The target is a DUF2283 domain-containing protein from Bacillus.

Target sequence: MKRKITYDQTIDIGYIYITPSTENVSIKETIELDVNECINVDIDQENRVAGLELFAEEAEVLRHTPVYEDEYSLRLTDQDVLSTYHLSGVEFHFSKPDHQGLIGFKLVDPLK

Starting minibinder: SEEEIAERIKKEIDEIKKKLDEPGLTSEDLDKIKKEIDELKKKFAEAEASGELKDPKIIINVAKHNGVGSLKRQLEQRILEEAEAAANQ

Predicted starting complex, target first:
Amino acid sequence: MKRKITYDQTIDIGYIYITPSTENVSIKETIELDVNECINVDIDQENRVAGLELFAEEAEVLRHTPVYEDEYSLRLTDQDVLSTYHLSGVEFHFSKPDHQGLIGFKLVDPLK
Amino acid sequence: SEEEIAERIKKEIDEIKKKLDEPGLTSEDLDKIKKEIDELKKKFAEAEASGELKDPKIIINVAKHNGVGSLKRQLEQRILEEAEAAANQ
Repeated sequence: MKRKITYDQTIDIGYIYITPSTENVSIKETIELDVNECINVDIDQENRVAGLELFAEEAEVLRHTPVYEDEYSLRLTDQDVLSTYHLSGVEFHFSKPDHQGLIGFKLVDPLK
Repeated sequence: SEEEIAERIKKEIDEIKKKLDEPGLTSEDLDKIKKEIDELKKKFAEAEASGELKDPKIIINVAKHNGVGSLKRQLEQRILEEAEAAANQ
């Protein structure tokens, strides 16, 4: 499965579909990730993370094709994971220890 | 002022979100909303390019206020819902 990822270079905004674009989801709210002000999270009616919106320097990684993806994970770069953050069944992976430089995620909840 | 311009763009975002929350949106309504989102993106890009918006903190705050990507995804949802409702009639 290949996730839909969009990047608008005119305004430096990117979007990652965590729930595939082929599924019908109902977004109830958009929140800022507590640890990274340049990442917003779309939350659906079932309190799952449906999508990520990346702004400014965080969006730059979306200019390039992901290194790896499958049904449960996305890897945007080959960089080492130096910090993680968990929200609603998603483990976010960052290249810096301060939760900056998003480089991927894993879905850790679909089969808890 | 830069702050006034930012607040106007944020208000436009809020108005679009209100429209997307309305029940019974038609294909025509959704086409109009799509055009409004495209115009908003253009307005934001033009304000940045012209220097009307230049403070990085203000620019990020405007972008984060239900940015264009999230709005487009919410529009896609309403299009799918409208198509399903029509098929069930």

All structures and binding outcomes described here are computed predictions, and none is an experimental measurement.

Carrying G to Y at binder position 67, the modelled complex appears less stable than that of the parent, the best design so far. Binder G67 lies in a loop and only grazes target E53, and the mutant cannot be placed reliably on the target. The loop may need the small size or backbone freedom of glycine.

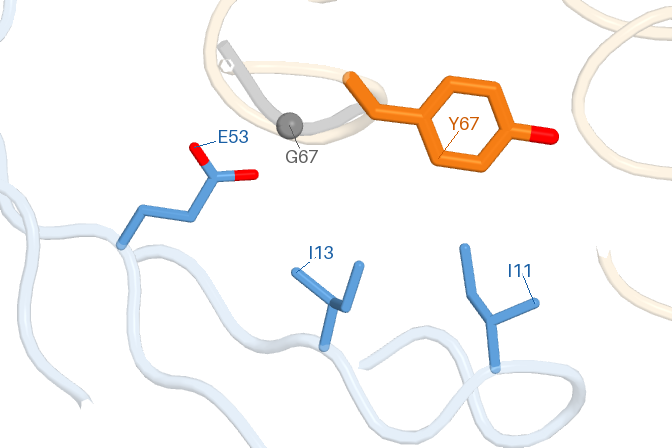
G to Y at position 67, with the old residue in gray, the new one in orange, and target I11, I13 and E53 in blue. These views use one predicted model apiece and draw its polar contacts as dashes; the text counts only contacts that most of the models share.

Per the model, binding moves sharply downward after E to W at position 76 and E to Q at position 81, both in helix 4. Binder E76 forms a salt bridge with target K4 and a hydrogen bond to target Y17, while E81 has no lasting partner. The mutant has no dependable binding geometry, and the effects of its mutations cannot be separated.

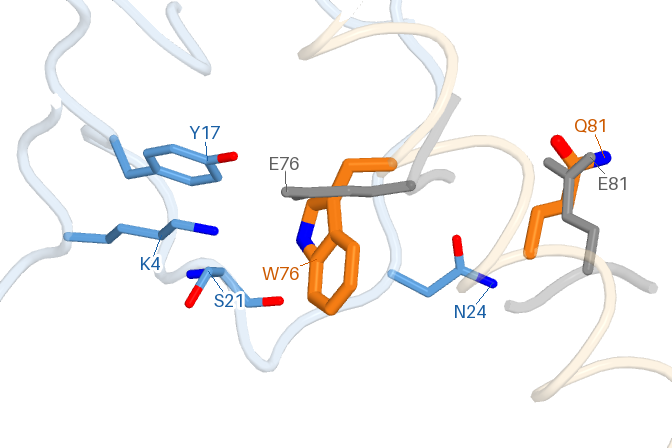
E to W at position 76 and E to Q at position 81, overlaid on the parent's pose with target K4, Y17, S21 and N24.

For I to Y at position 60, the predicted binding verdict is unfavorable. The isoleucine, in helix 3, lightly touches target E37, C38 and A56, whereas tyrosine rests against C38 and A56. Closer contact brings no benefit, perhaps because the large, polar-tipped ring fits this patch poorly.

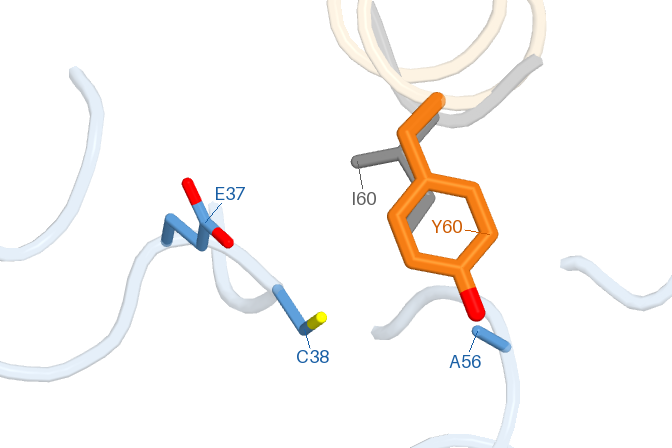
I to Y at position 60, beside target E37, C38 and A56.

With E to I at position 48 and V to F at position 68, predicted affinity is much higher than the parent's. Position 48 in helix 2, previously without a stable contact, now brushes target I11. F68 in helix 4 keeps the valine's packing against target I11 and its backbone hydrogen bond to target E53. Elsewhere, binder A63 gains contact with target I13, and binder K64 a salt bridge with target E37. More nonpolar surface around target I11 may help, though neither mutation can be credited alone. Both are carried forward.

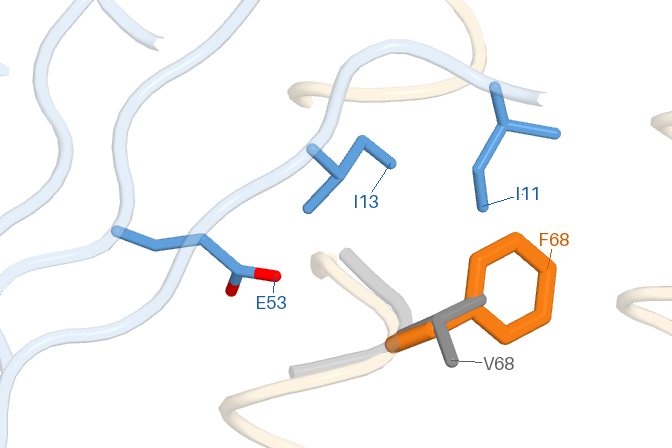
V to F at position 68, beside target I11, I13 and E53.

Carrying R to L at position 73, the computed complex appears far less stable than the new parent's. From helix 4, R73 lies against target Y15, Y17, I27 and A50, and hydrogen bonds to Y15 and the backbone of T19 and A50. A leucine side chain cannot form such bonds, but the mutant's placement is too uncertain to establish the cause.

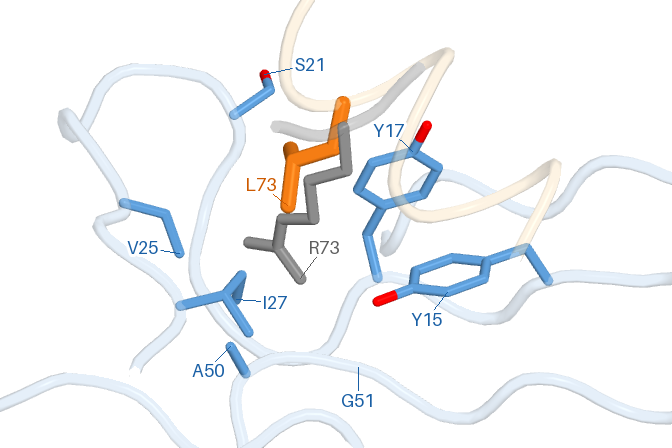
R to L at position 73, with target Y15, Y17, I27 and A50.

Modelled binding also moves steeply downward after R to G at position 73. Glycine removes the side chain that covers the target tyrosines, and no well-defined complex emerges. This particular parent seems to rely on the arginine.

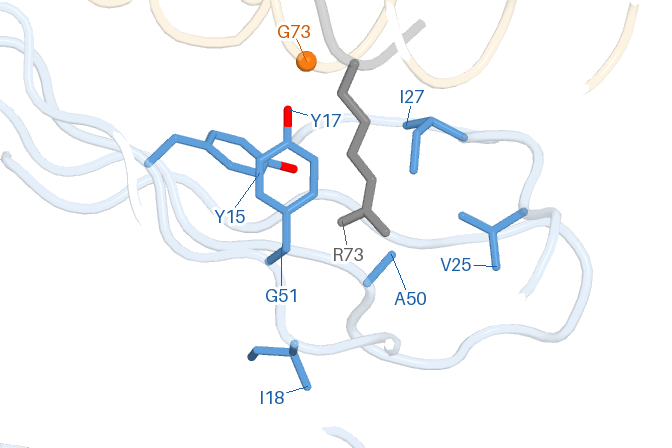
R to G at position 73, with target Y15, Y17, I27 and A50.

For A to T at position 45 together with R to K at position 73, the computed verdict is strongly unfavorable. Binder A45, in helix 2, only skims target T10 and I11. Lysine keeps the charge of R73 but lacks its flat, hydrogen-bonding guanidinium group. That difference could matter, although the mutant docks ambiguously and the threonine may contribute.

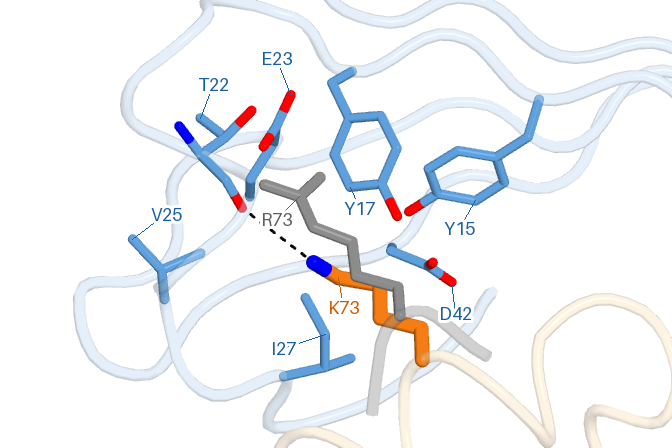
R to K at position 73, with target Y15, Y17, I27 and D42.

The mutant with K to R at position 64 and S to D at position 70 has a much lower expected affinity than the parent. K64, in helix 3, pairs with target E32 and E37, lies against F55 and hydrogen bonds through its backbone to N40. S70, in helix 4, hydrogen bonds to target T30 and D42, and through its backbone to E53. Aspartate would plausibly be repelled by these acidic neighbors, but there is no trustworthy pose, and neither mutation is isolated.

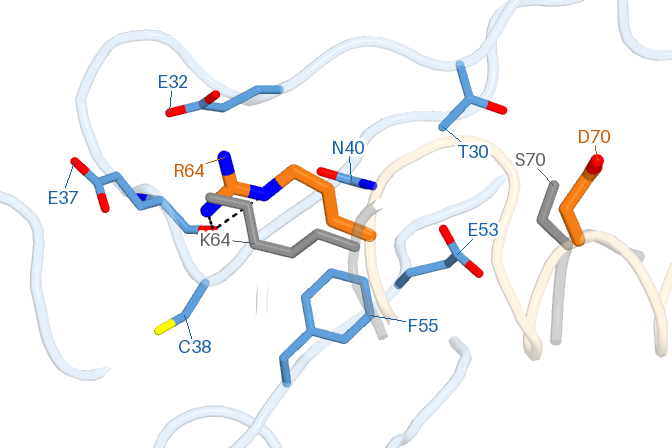
K to R at position 64 and S to D at position 70, with target T30, E32, E37, E53 and F55.

Carrying I to L at position 60, the predicted complex appears more stable than the parent's. Isoleucine here rests on target A56, whereas leucine settles against target E37, C38 and F55, and binder K64 gives up its packing on E37. Branching farther from the backbone may let leucine fit this patch without the bulk of tyrosine. L60 is retained.

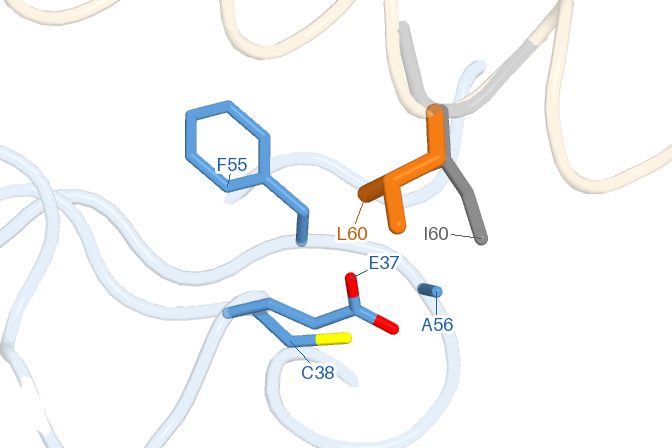
I to L at position 60, beside target E37, C38, F55 and A56.

Per the model, binding falls far below the parent's after A to L at position 63 and R to Y at position 73. L63, in helix 3, meets target I13 and F55 as alanine does. Y73 still contacts target Y15, Y17 and I27, but loses A50 and the bonds to the target backbone. Binder F68 and G69 also lose their backbone bonds to target E53, although binder S70 gains a bond to it. The new side chains may together shift helix 4.

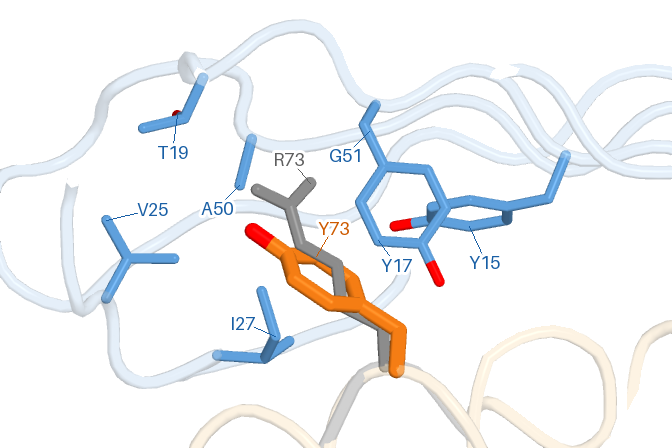
R to Y at position 73, with target Y15, Y17, T19, I27 and A50.

For E to D at position 76, the predicted verdict is neutral, and the parent is kept. The shorter acid makes only glancing contact with target K4 and Y17, giving up the salt bridge and hydrogen bond. Among other shifts, binder Q77 gains a bond to target N24, while binder F68 and S70 lose backbone bonds to target E53. The glutamate's interactions seem either modest in value or replaceable.

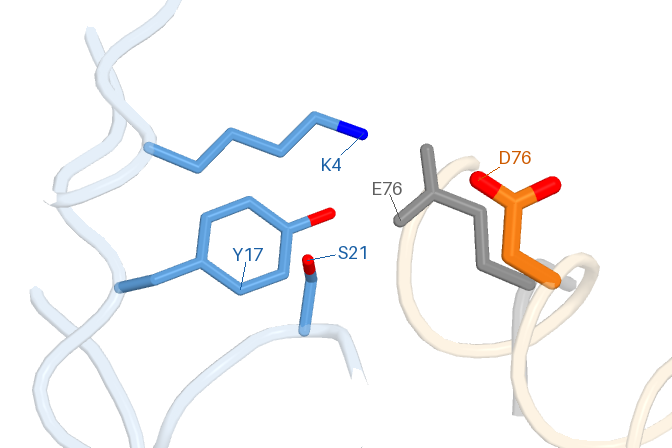
E to D at position 76, beside target K4, Y17 and S21.

With I to V at position 5, computed affinity is about the same as the parent's. Neither residue engages the target from this site in helix 1, which fits the lack of effect. The mutation is not retained.

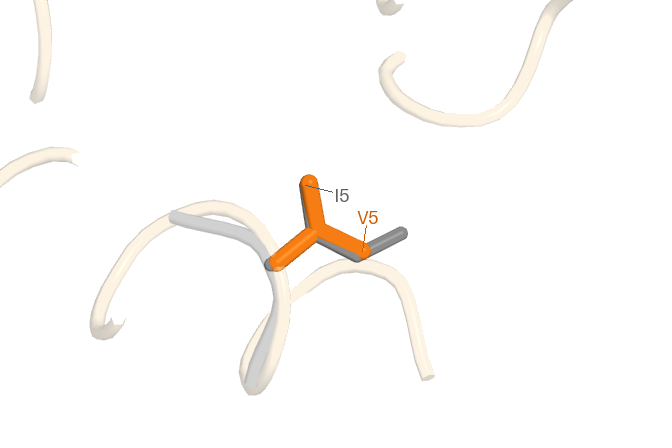
I to V at position 5, with no target residue near enough to draw.

Carrying R to G at position 73 and L to F at position 80, the modelled complex appears far less stable. In the parent, L80 in helix 4 leans on target N24. The mutant has no clear docking position. Losing the arginine could suffice, as it does earlier, so the effect of phenylalanine remains unknown.

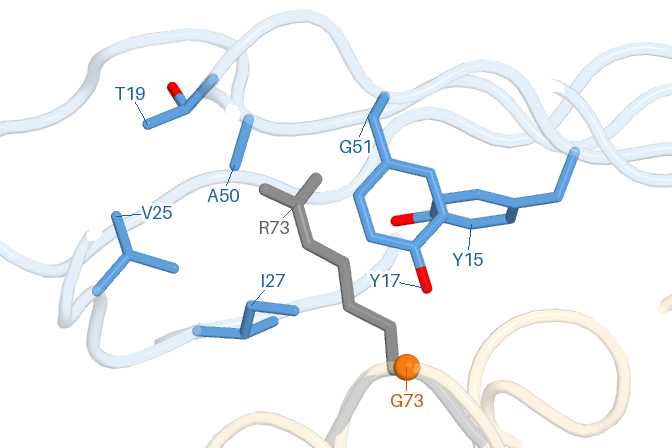
R to G at position 73, overlaid on the parent's pose with target Y15, Y17, T19 and A50.

Predicted binding moves sharply downward after S to Y at position 70 and R to Q at position 73. Y70 trades the serine's bonds to target D42 and E53 for contact with target I27. Q73 hydrogen bonds to target Y15 and stays against Y15, Y17 and I27, but no longer reaches the backbone of T19 and A50. This mutant alone cannot apportion the loss.

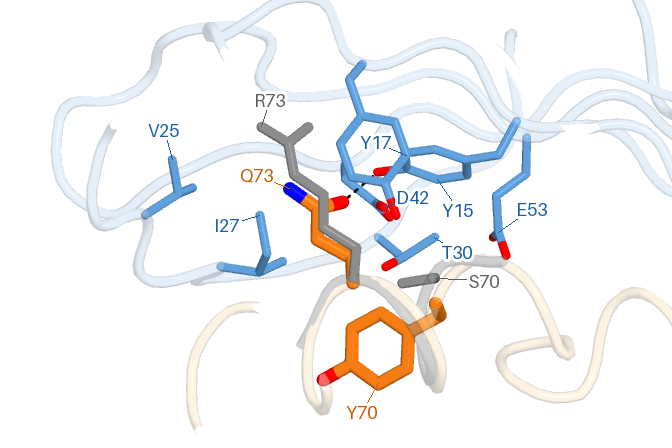
S to Y at position 70 and R to Q at position 73, with target Y15, Y17, I27, D42 and E53.

For S to Y at position 70 alone, the modelled verdict is strongly unfavorable. Tyrosine again exchanges the bonds to target D42 and E53 for target I27, with which binder R73 loses contact. This mutation is therefore enough for a large predicted loss, suggesting that the site suits a small hydrogen-bonding residue.

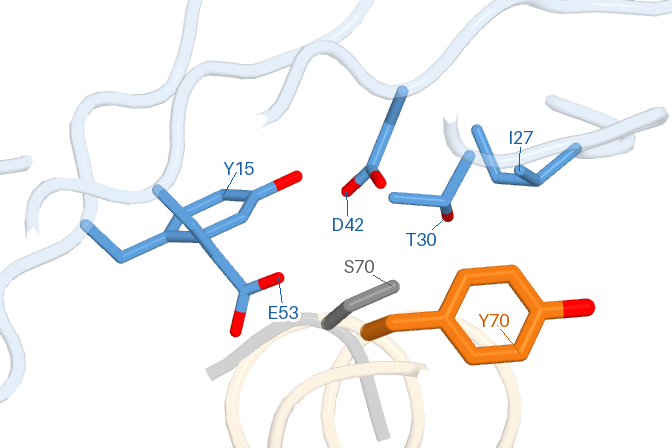
S to Y at position 70, with target Y15, I27, T30, D42 and E53.

With I to K at binder position 13, predicted affinity is higher than the parent's, and the mutation is carried forward. Neither residue makes a persistent target contact from helix 1, so the contacts do not explain the gain.

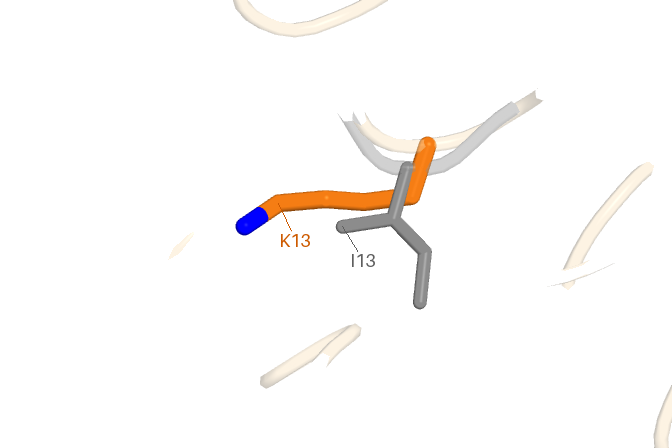
I to K at binder position 13, with no target residue near enough to draw.

Carrying R to G at position 73, the computed complex appears less stable than this new parent's. Glycine keeps only a faint contact with target Y17, losing those with Y15, T19 and A50, and binder Q77 loses its bond to the backbone of target E23. The penalty is smaller than before, perhaps because this parent depends less on the arginine.

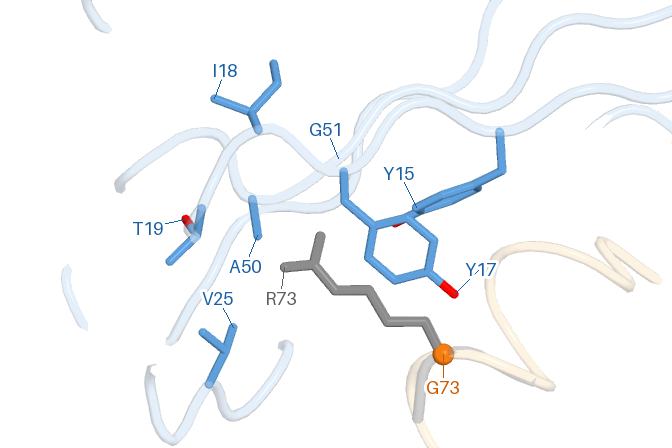
R to G at position 73, with target Y15, Y17, T19 and A50.

Per the model, binding moves neither clearly up nor down after R to A at position 73, and the parent is kept. Alanine lacks the arginine's hydrogen bonds but still sits against target Y15 and Y17. Set beside glycine, this suggests that contact with the tyrosines, or better support for the helix, is sufficient in this background.

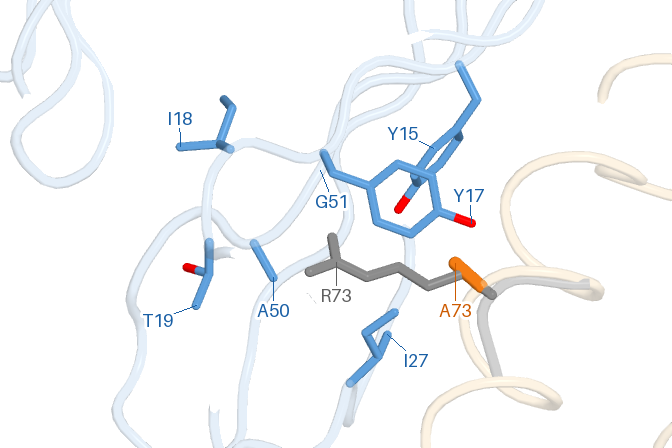
R to A at position 73, with target Y15, Y17, T19 and A50.

The best design overall combines I to K at position 13, E to I at position 48, I to L at position 60 and V to F at position 68. It is predicted to bind far better than the start, with a confidently modelled interface.

Its sequence is: SEEEIAERIKKEKDEIKKKLDEPGLTSEDLDKIKKEIDELKKKFAEAIASGELKDPKIILNVAKHNGFGSLKRQLEQRILEEAEAAANQ

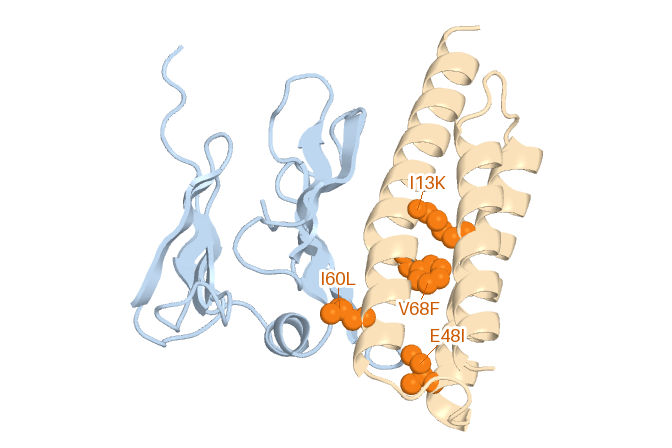
The whole final complex, with the target in pale blue, the binder in pale orange, and side chains that differ from the start as orange spheres.

Against this target, the predictions favor nonpolar packing beside closely fitted polar contacts, supplied mainly by helices 3 and 4. Leucine is preferred to isoleucine or tyrosine at binder position 60, where it joins A63 and K64 around target F55, with the lysine pairing with target E32. Binder K41 and F44 cover target I11, and K41 pairs with target D8, though neither position is varied. Hydrophobic I48 and F68 are favored as a pair, and lysine is favored at binder position 13, away from the interface.

The binder backbone at positions 68 to 70 hydrogen bonds to target E53, and the predictions favor small residues nearby: glycine at 67, and serine at 70 to reach target D42. Tyrosine is disfavored at both, and an acid at 70 is suspect. Position 73 is best served by a side chain that meets target Y15 and Y17. Arginine is never bettered there, alanine roughly matches it in the final background, and glycine and leucine fare worse wherever tested. At position 76, facing target K4, either acid is tolerated, while tryptophan appears only in a disfavored double mutant.